Researcher: The target is a DUF2007 domain-containing protein from Thermaceae: MAALHLTRESSPEGLPPEVCREVRAWLEAHEVNELVLDLTAEGFGVWIDPEPDAIPVGLVPLEALRNPRALVACLEEAYRVYLSGLNSSD

The starting nanobody, numbered sequentially rather than by an antibody scheme, is: QVQLVESGGGLVQAGGSLRLSCAASGRIDINHVMGWFRQAPGKERESVAAILLINGVTHYADSVKGRFTISRDNSKNTVYLQMNSLKPEDTAVYYCAADSKTYTVREEAFDYWGQGTQVTVSS

Computed backbone of the complex, before any changes:
């Protein structure tokens, strides 16, 4: 299965339309330009506005990919981790 | 200040297994990425595996997927690399590293490095 690239303007073929609509709304609300979901050893990894060689900041279970509410919940959790890296208190 | 100490390297025959450990001392932030890099003679150092300490999410180089497993024990400030089905191509010095919280496997993002442990896989 190929990586799923979602932007505020595009939807991949691998997701139901209602899931794509909810994710695009989420991207807009959080000012995220690019979301990548791709298979890892533990499930679908989540990359938020990734730079080259970025690692995933969250996971999405396979069953959540077809459930808009479940997917957004996974994205919120990943977003909190993402923000923690940007707001490091070192 | 973080200090990293690797252990568990050695000589093993192809098809064998080794488990590397990396103990961190000092103040380790749960937001760090910890990982393993390796450098074979005459080659540039490359990322092998990484784990995000806050949630346990992992990342692997394509060459080791399915054979190597990174894991963590936050109560001991330790990460592990289980290496199975070893090949001669896995021969290298393996380094533990911790990043500056940039969530990447680029070498320049890692501020803390161990001294390395030799892994030699004979055919």
């Amino acid at each position: 299965m190929a990586a799923l690239h979602l932007t505020r303007e595009s939807s991949p073929e691998g997701l139901p339309p209602e899931v794509c609509r909810e994710v695009r709304a989420w991207l807009e609300a959080h000012e995220v330009n690019e979301l990548v979901l791709d298979l890892t050893a533990e499930g679908f990894g989540v990359w938020i506005d990734p730079e080259p060689d970025a690692i995933p900041v969250g996971l999405v279970p396979l069953e959540a990919l077809r459930n808009p509410r479940a997917l957004v919940a996974c994205l919120e959790e990943a977003y909190r981790v993402y923000l923690s890296g940007l707001n490091s208190s070192d | 200040q973080v200090q990293l100490v690797e252990s568990g390297g050695g000589l093993v025959q192809a098809g064998g297994s080794l488990r590397l450990s990396c103990a961190a001392s000092g103040r380790i932030d749960i937001n760090h990425v910890m990982g393993w890099f390796r450098q074979a003679p005459g080659k540039e150092r490359e990322s092998v595996a990484a784990i995000l300490l806050i949630n346990g999410v992992t990342h692997y180089a394509d060459s080791v997927k399915g054979r190597f497993t990174i894991s963590r024990d936050n109560s001991k400030n330790t990460v592990y690399l289980q290496m199975n089905s070893l090949k001669p191509e896995d021969t290298a010095v393996y380094y533990c590293a911790a990043d500056s919280k940039t969530y990447t496997v680029r070498e320049e993002a890692f501020d803390y490095w161990g001294q390395g442990t030799q892994v030699t896989v004979s055919s």

Modeller: Every structure and binding outcome here comes from computation rather than experiment.

Researcher: Should the first step, Y103N in the binder's CDR3, make binding worse?

Modeller: No, it should stay about the same, so the parent sequence stands. Asn103 gives up the tyrosine's contacts with target Val81 and Gly85 but keeps its backbone hydrogen bonding to target Ile55 and packing against target Val57. New packing by binder His59 and Val105 may compensate.

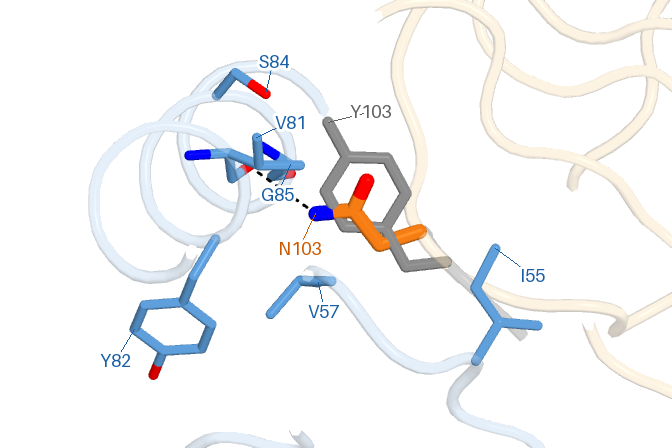
Y103N near target Ile55, Val57, Val81 and Gly85, with the old side chain gray, the new one orange and target residues blue. Dashes in these pictures mark polar contacts in a single prediction; the text goes by what most predictions agree on, which may be fewer bonds.

Researcher: Could L52K, in CDR2, boost binding?

Modeller: No, it is predicted to reduce it, and we drop it. Leu52 only grazes target Ile55, Pro56, Val57 and Val81, but all are nonpolar, so a charge probably fits poorly there. The lysine variant has no reliable pose to inspect.

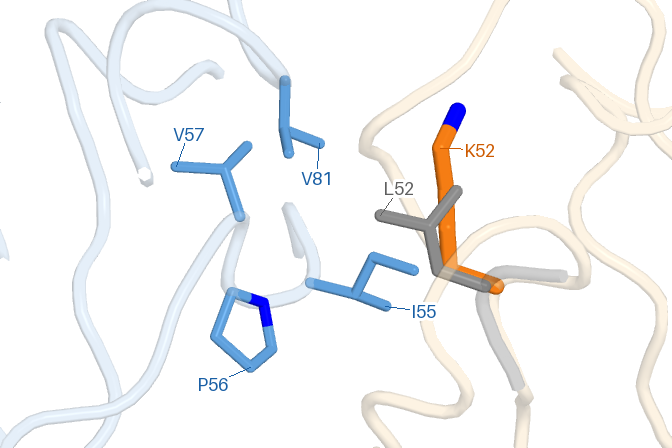
L52K beside target Ile55, Pro56, Val57 and Val81.

Researcher: Is binding worse or better with H32K/K101S?

Modeller: Better, as modelled, and this becomes the parent sequence. In CDR1, His32 has no consistent contact, whereas Lys32 just reaches target Ser88. In CDR3, Ser101 loses the lysine's salt bridge to target Asp90 and merely brushes Gly85 and Ser89. Binder Arg106 also loses a hydrogen bond to target Pro52. These contacts don't explain the gain, and neither replacement can take the credit alone.

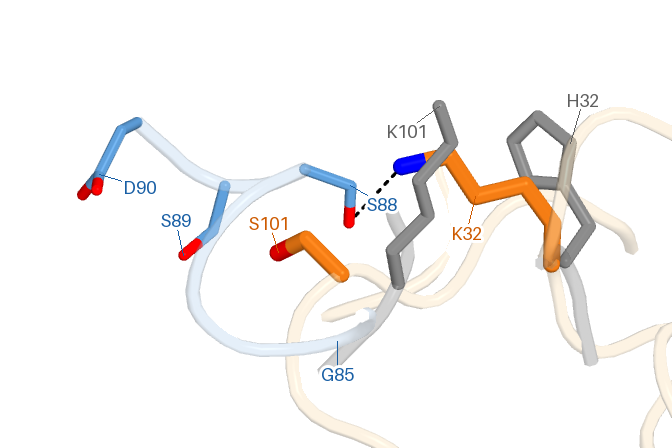
H32K/K101S with target Gly85, Ser88, Ser89 and Asp90.

Researcher: In what direction, if any, would L52W move binding?

Modeller: Sharply downward in the prediction, so the parent sequence stays. Leu52 now rests against target Val57, while the tryptophan variant cannot be placed with confidence. Tryptophan is hydrophobic too, so I suspect its bulk is the problem.

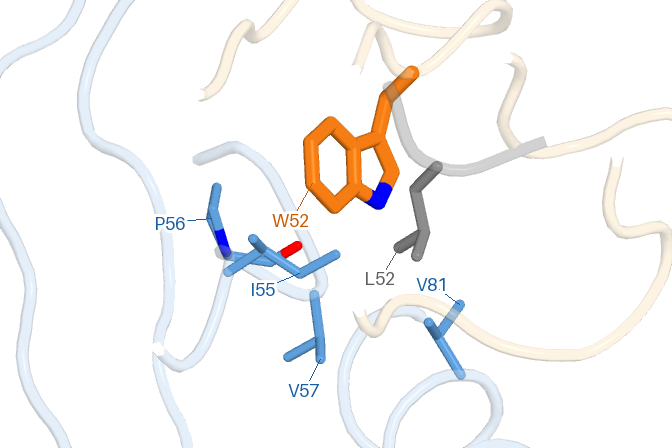
L52W near target Ile55, Pro56, Val57 and Val81.

Researcher: Does L52Y/Y103Q retain, exceed or fall short of the parent sequence's binding?

Modeller: It is predicted to fall far short and is set aside. It alters both the leucine against target Val57 and the tyrosine spanning target Val57, Val81 and Gly85, and no dependable pose results. Another large ring at 52 may crowd the site, but the glutamine could contribute too.

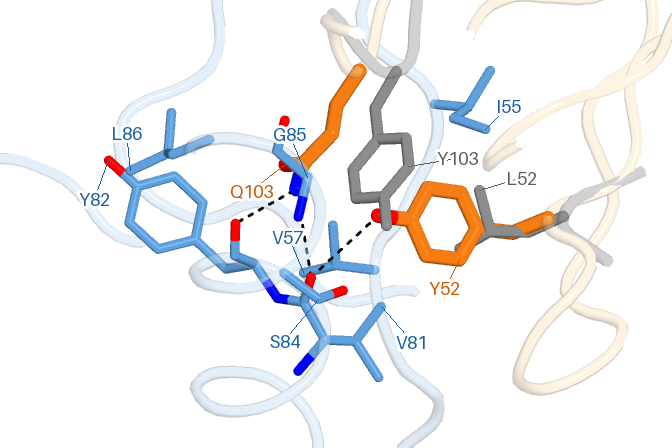
L52Y/Y103Q with target Ile55, Val57, Val81 and Gly85.

Researcher: Does Y103P leave the target bound more firmly?

Modeller: No, about as firmly in the model, and the parent sequence is unchanged. Pro103 loses the tyrosine's reach to target Val81 and Gly85, but packs against target Ile55 and Val57 and keeps the backbone bond to Ile55, presumably through its carbonyl, since proline has no amide hydrogen. Binder Leu52 picks up contact with target Val81, while binder Arg106 loses its packing against target Asp53.

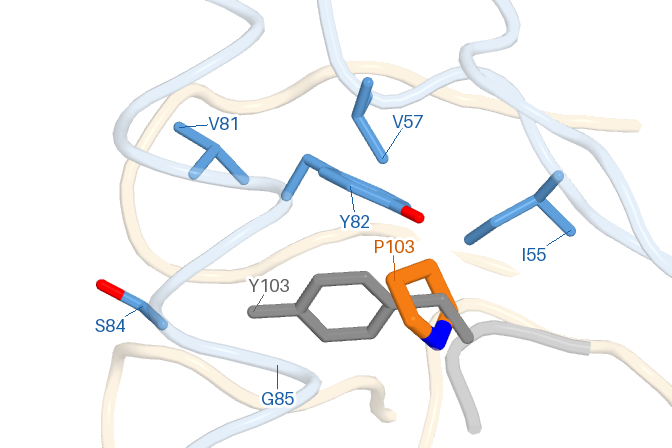
Y103P near target Ile55, Val57, Val81 and Gly85.

Researcher: Should L52W/N55W bind worse than the parent sequence?

Modeller: Yes, it is expected to be far worse, with no trustworthy pose, and we discard it. In the parent sequence, Leu52 packs against target Val57 and Asn55 hydrogen-bonds to that residue's backbone. L52W alone already does comparable damage, so this says little about position 55.

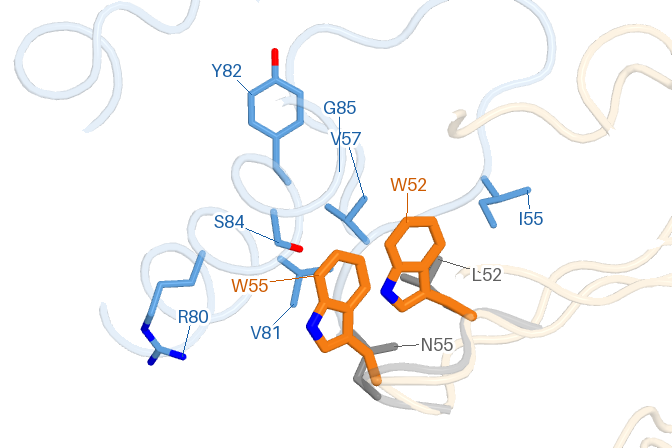
L52W/N55W laid onto the earlier design's pose, near target Ile55, Val57 and Val81.

Researcher: Could S101K/V105T, both in CDR3, strengthen binding?

Modeller: Yes, the prediction improves, and both are carried forward. Where Ser101 only brushes the target, the restored Lys101 makes a hydrogen bond through its backbone to target Ser88. Thr105 keeps the valine's backbone pairing with target Asp53, adds a hydrogen bond to that backbone, and packs against target Ile55. Binder Leu52 and Tyr103 also settle against Ile55. Threonine offers valine's shape plus a hydroxyl, which plausibly suits an exposed backbone, though the two replacements aren't separated.

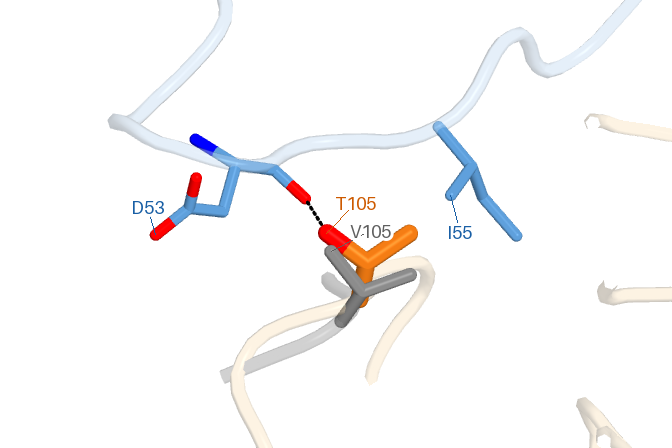
V105T with target Asp53 and Ile55.

Researcher: Is binding worse or better with H59P/R106I?

Modeller: Much worse, by prediction, so neither is kept. His59 in CDR2 lies against target Ile55 and Pro56, and Arg106 in CDR3 against target Asp53. The variant's pose is uncertain. Proline may distort the binder's strand, and isoleucine removes a positive charge beside an acidic residue; either could be responsible.

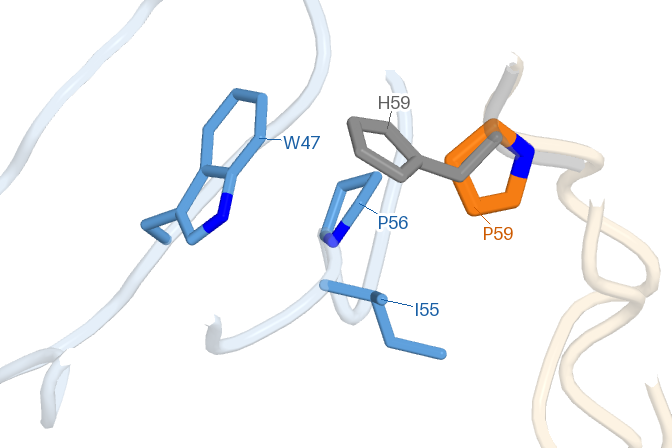
H59P laid onto the earlier design's pose, near target Trp47, Ile55 and Pro56.

Researcher: Which way, if any, would I54L in CDR2 move binding?

Modeller: Downward, as computed, so Ile54 stays. Both side chains pack against Val81 on the target's helix, so the contacts don't explain the loss. Leucine branches farther from the backbone, and that shape may fit less well.

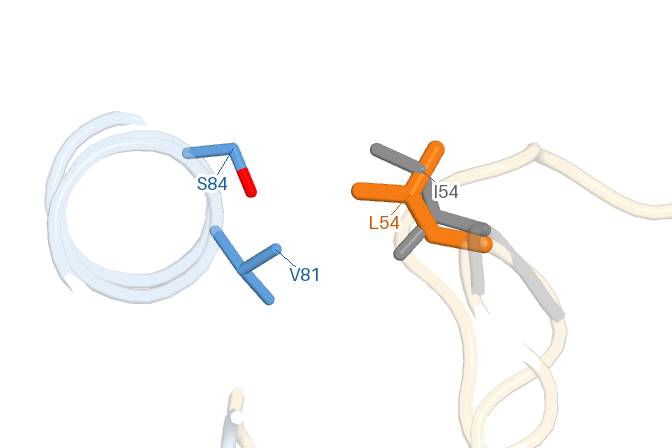
I54L beside target Val81 and Ser84.

Researcher: Does I54W/Y103F match, exceed or fall short of the parent sequence?

Modeller: Its predicted binding falls far short, without a convincing pose, and we drop it. Tryptophan adds considerable bulk where Ile54 meets target Val81. Phenylalanine lacks the hydroxyl that probably makes Tyr103's hydrogen bond to target Ser84 in this parent sequence. I can't divide the blame between them.

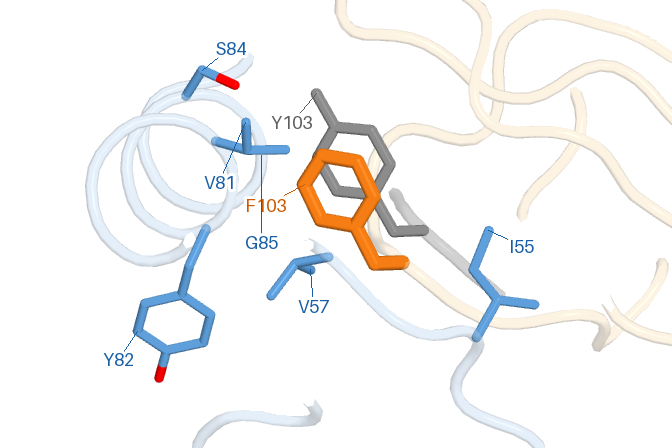
I54W/Y103F, shown at position 103 with target Ile55, Val57, Val81 and Ser84.

Researcher: Would Y103V hold the target more firmly?

Modeller: No, far less firmly in the prediction, so Tyr103 stays. It packs against target Ile55, Val57, Val81 and Gly85 and bonds to Ser84, while the valine variant has no reliable pose. Size alone can't explain this, because asparagine and proline are tolerated in earlier parent sequences. Valine's branching may disturb the backbone pairing with Ile55, or this parent sequence may depend more on the ring.

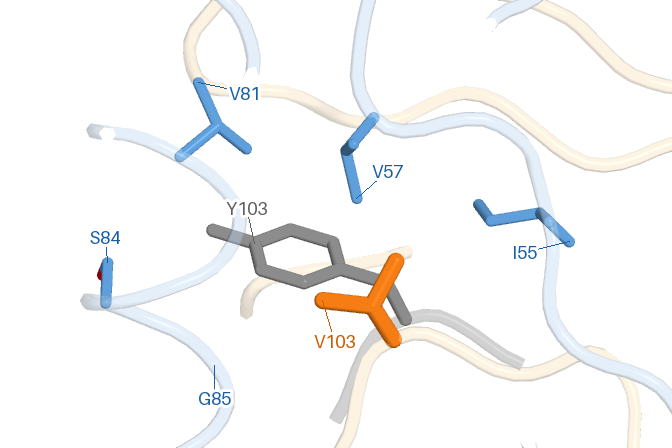
Y103V near target Ile55, Val57, Val81 and Ser84.

Researcher: Should N55S, in CDR2, weaken binding?

Modeller: Yes, the predicted loss is large, and we keep Asn55. It hydrogen-bonds to the backbone of target Val57, in a strand, whereas the serine variant cannot be positioned reliably. Serine is polar too, but shorter, so the amide's reach and geometry probably matter.

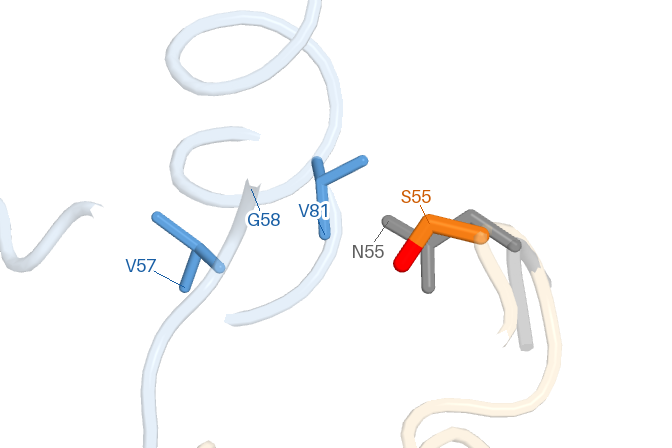
N55S with target Val57, Gly58 and Val81.

Researcher: Could I54V boost binding?

Modeller: Yes, it is predicted to, and it joins the parent sequence. Val54 still packs against target Val81, and binder Lys32 gains a hydrogen bond to target Ser88. Valine keeps isoleucine's branching near the backbone with one carbon fewer. Given the leucine result, I infer that this spot prefers a compact, beta-branched side chain.

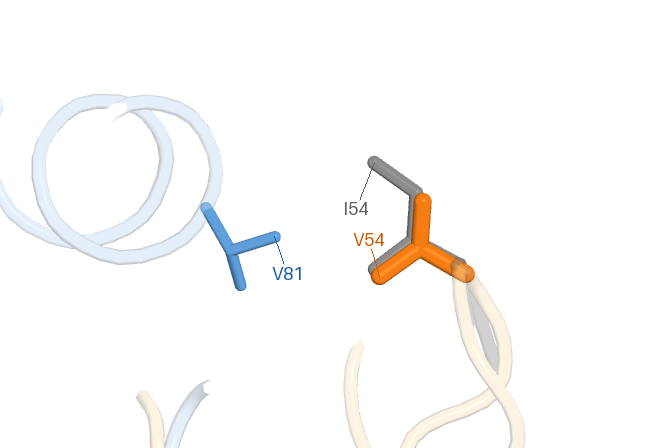
I54V beside target Val81.

Researcher: Is binding worse or better with T102L/T104H in CDR3?

Modeller: Far worse in the model, with no dependable pose, so both threonines stay. Thr102 only skims target Ser89, while Thr104 hydrogen-bonds to the backbone of target Asp53. Losing that bond or enlarging either side chain could unsettle the loop, but this step can't say which.

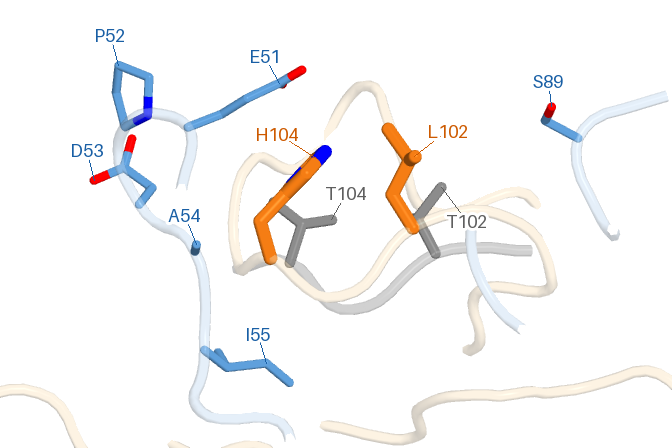
T102L/T104H with target Pro52, Asp53, Ala54 and Ser89.

Researcher: In what direction, if any, would L52V move binding?

Modeller: Upward, as predicted, and it is carried forward. Leu52 packs against target Ile55 and Val57; Val52 keeps only Ile55, while binder Lys32 gains packing against target Ser84. A smaller nonpolar side chain may let the binder seat more comfortably, which fits the losses with lysine and the aromatic rings here.

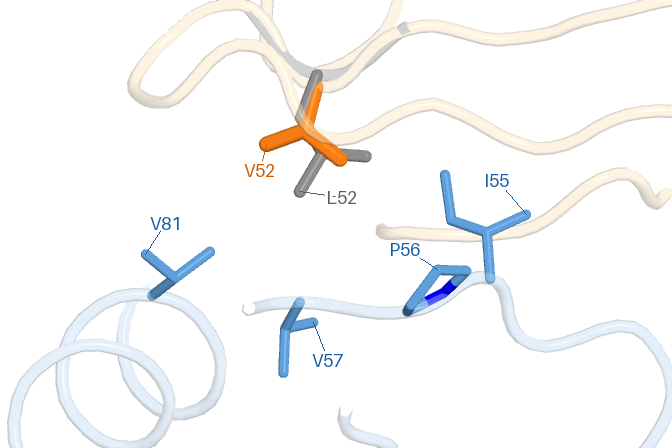
L52V near target Ile55, Pro56, Val57 and Val81.

Researcher: Does T104H alone retain, exceed or fall short of the parent sequence's binding?

Modeller: It falls short in the prediction, so Thr104 stays. His104 packs against target Asp53 and Ala54 but loses the threonine's hydrogen bond to the Asp53 backbone. That bond seems to be worth more than the added packing.

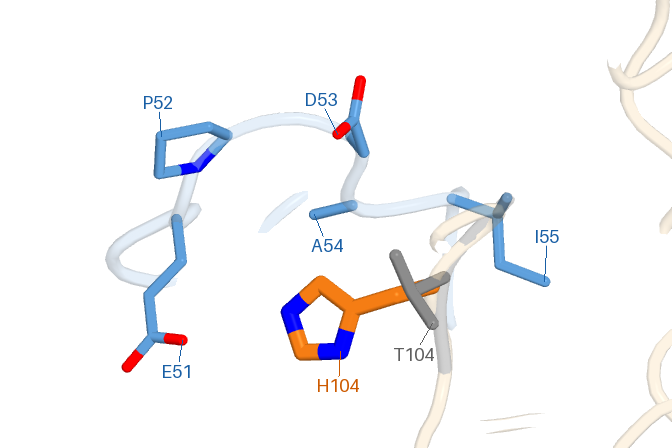
T104H with target Pro52, Asp53, Ala54 and Ile55.

Researcher: Does K32N, in CDR1, leave the target bound more firmly?

Modeller: No, much less firmly, as computed, and Lys32 is kept. The lysine lies against target Ser84 and hydrogen-bonds to Ser88, while Asn32 makes no lasting contact. Like the original histidine, asparagine is probably too short to reach that helix.

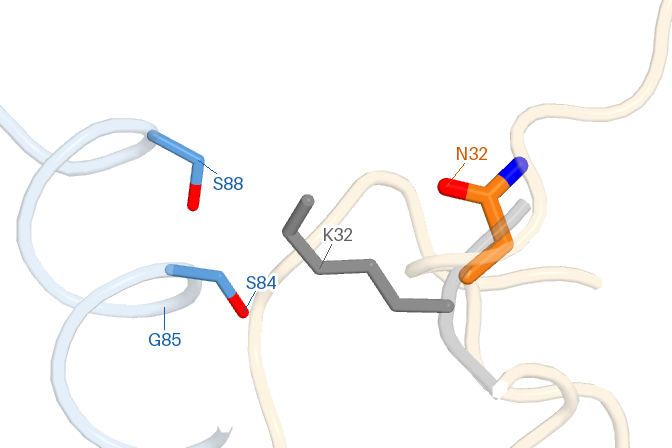
K32N near target Ser84, Gly85 and Ser88.

Researcher: Which design comes out best overall?

Modeller: The one carrying H32K/L52V/I54V/V105T, with Lys101 restored. It has a confidently modelled interface and is predicted to bind far better than the start: QVQLVESGGGLVQAGGSLRLSCAASGRIDINKVMGWFRQAPGKERESVAAIVLVNGVTHYADSVKGRFTISRDNSKNTVYLQMNSLKPEDTAVYYCAADSKTYTTREEAFDYWGQGTQVTVSS

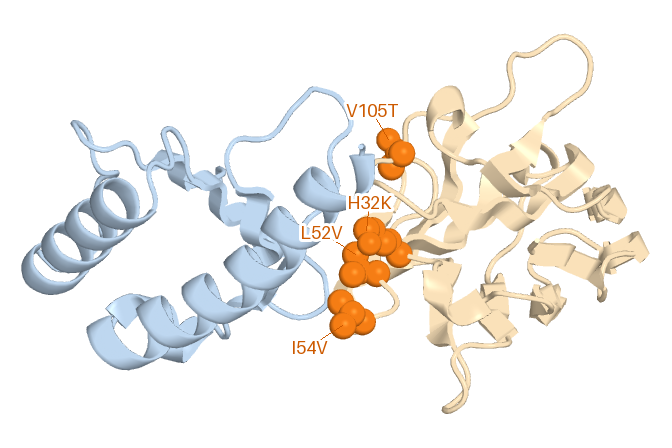
The final complex, with the target pale blue, the binder pale orange and side chains that differ from the start as orange spheres.

Researcher: What does this target want from a binder?

Modeller: The predictions favor hydrogen bonds to its exposed backbone, supported by compact nonpolar packing. Binder Tyr103, Thr104 and Thr105 engage the backbone of target Asp53 and Ile55, with small hydroxyl-bearing side chains suiting 104 and 105, although Thr105 is never tried alone. Binder Asn55 appears to need its amide for the backbone of target Val57. Valines at binder 52 and 54 suit target Ile55 and Val81, and a long lysine at 32 reaches target Ser84 and Ser88. Tyrosine remains the safest choice at 103, despite some early tolerance.

Around that core, binder Val33, Val57 and His59 cover the target's stretch from Ile55 to Gly58, binder Thr58 bonds to target Glu42, and binder Lys101 rests against target Ser88, though none of these roles is isolated. The predictions disfavor charge or bulk at binder 52, leucine at 54, shorter side chains at 32 and 55, valine at 103, and histidine at 104.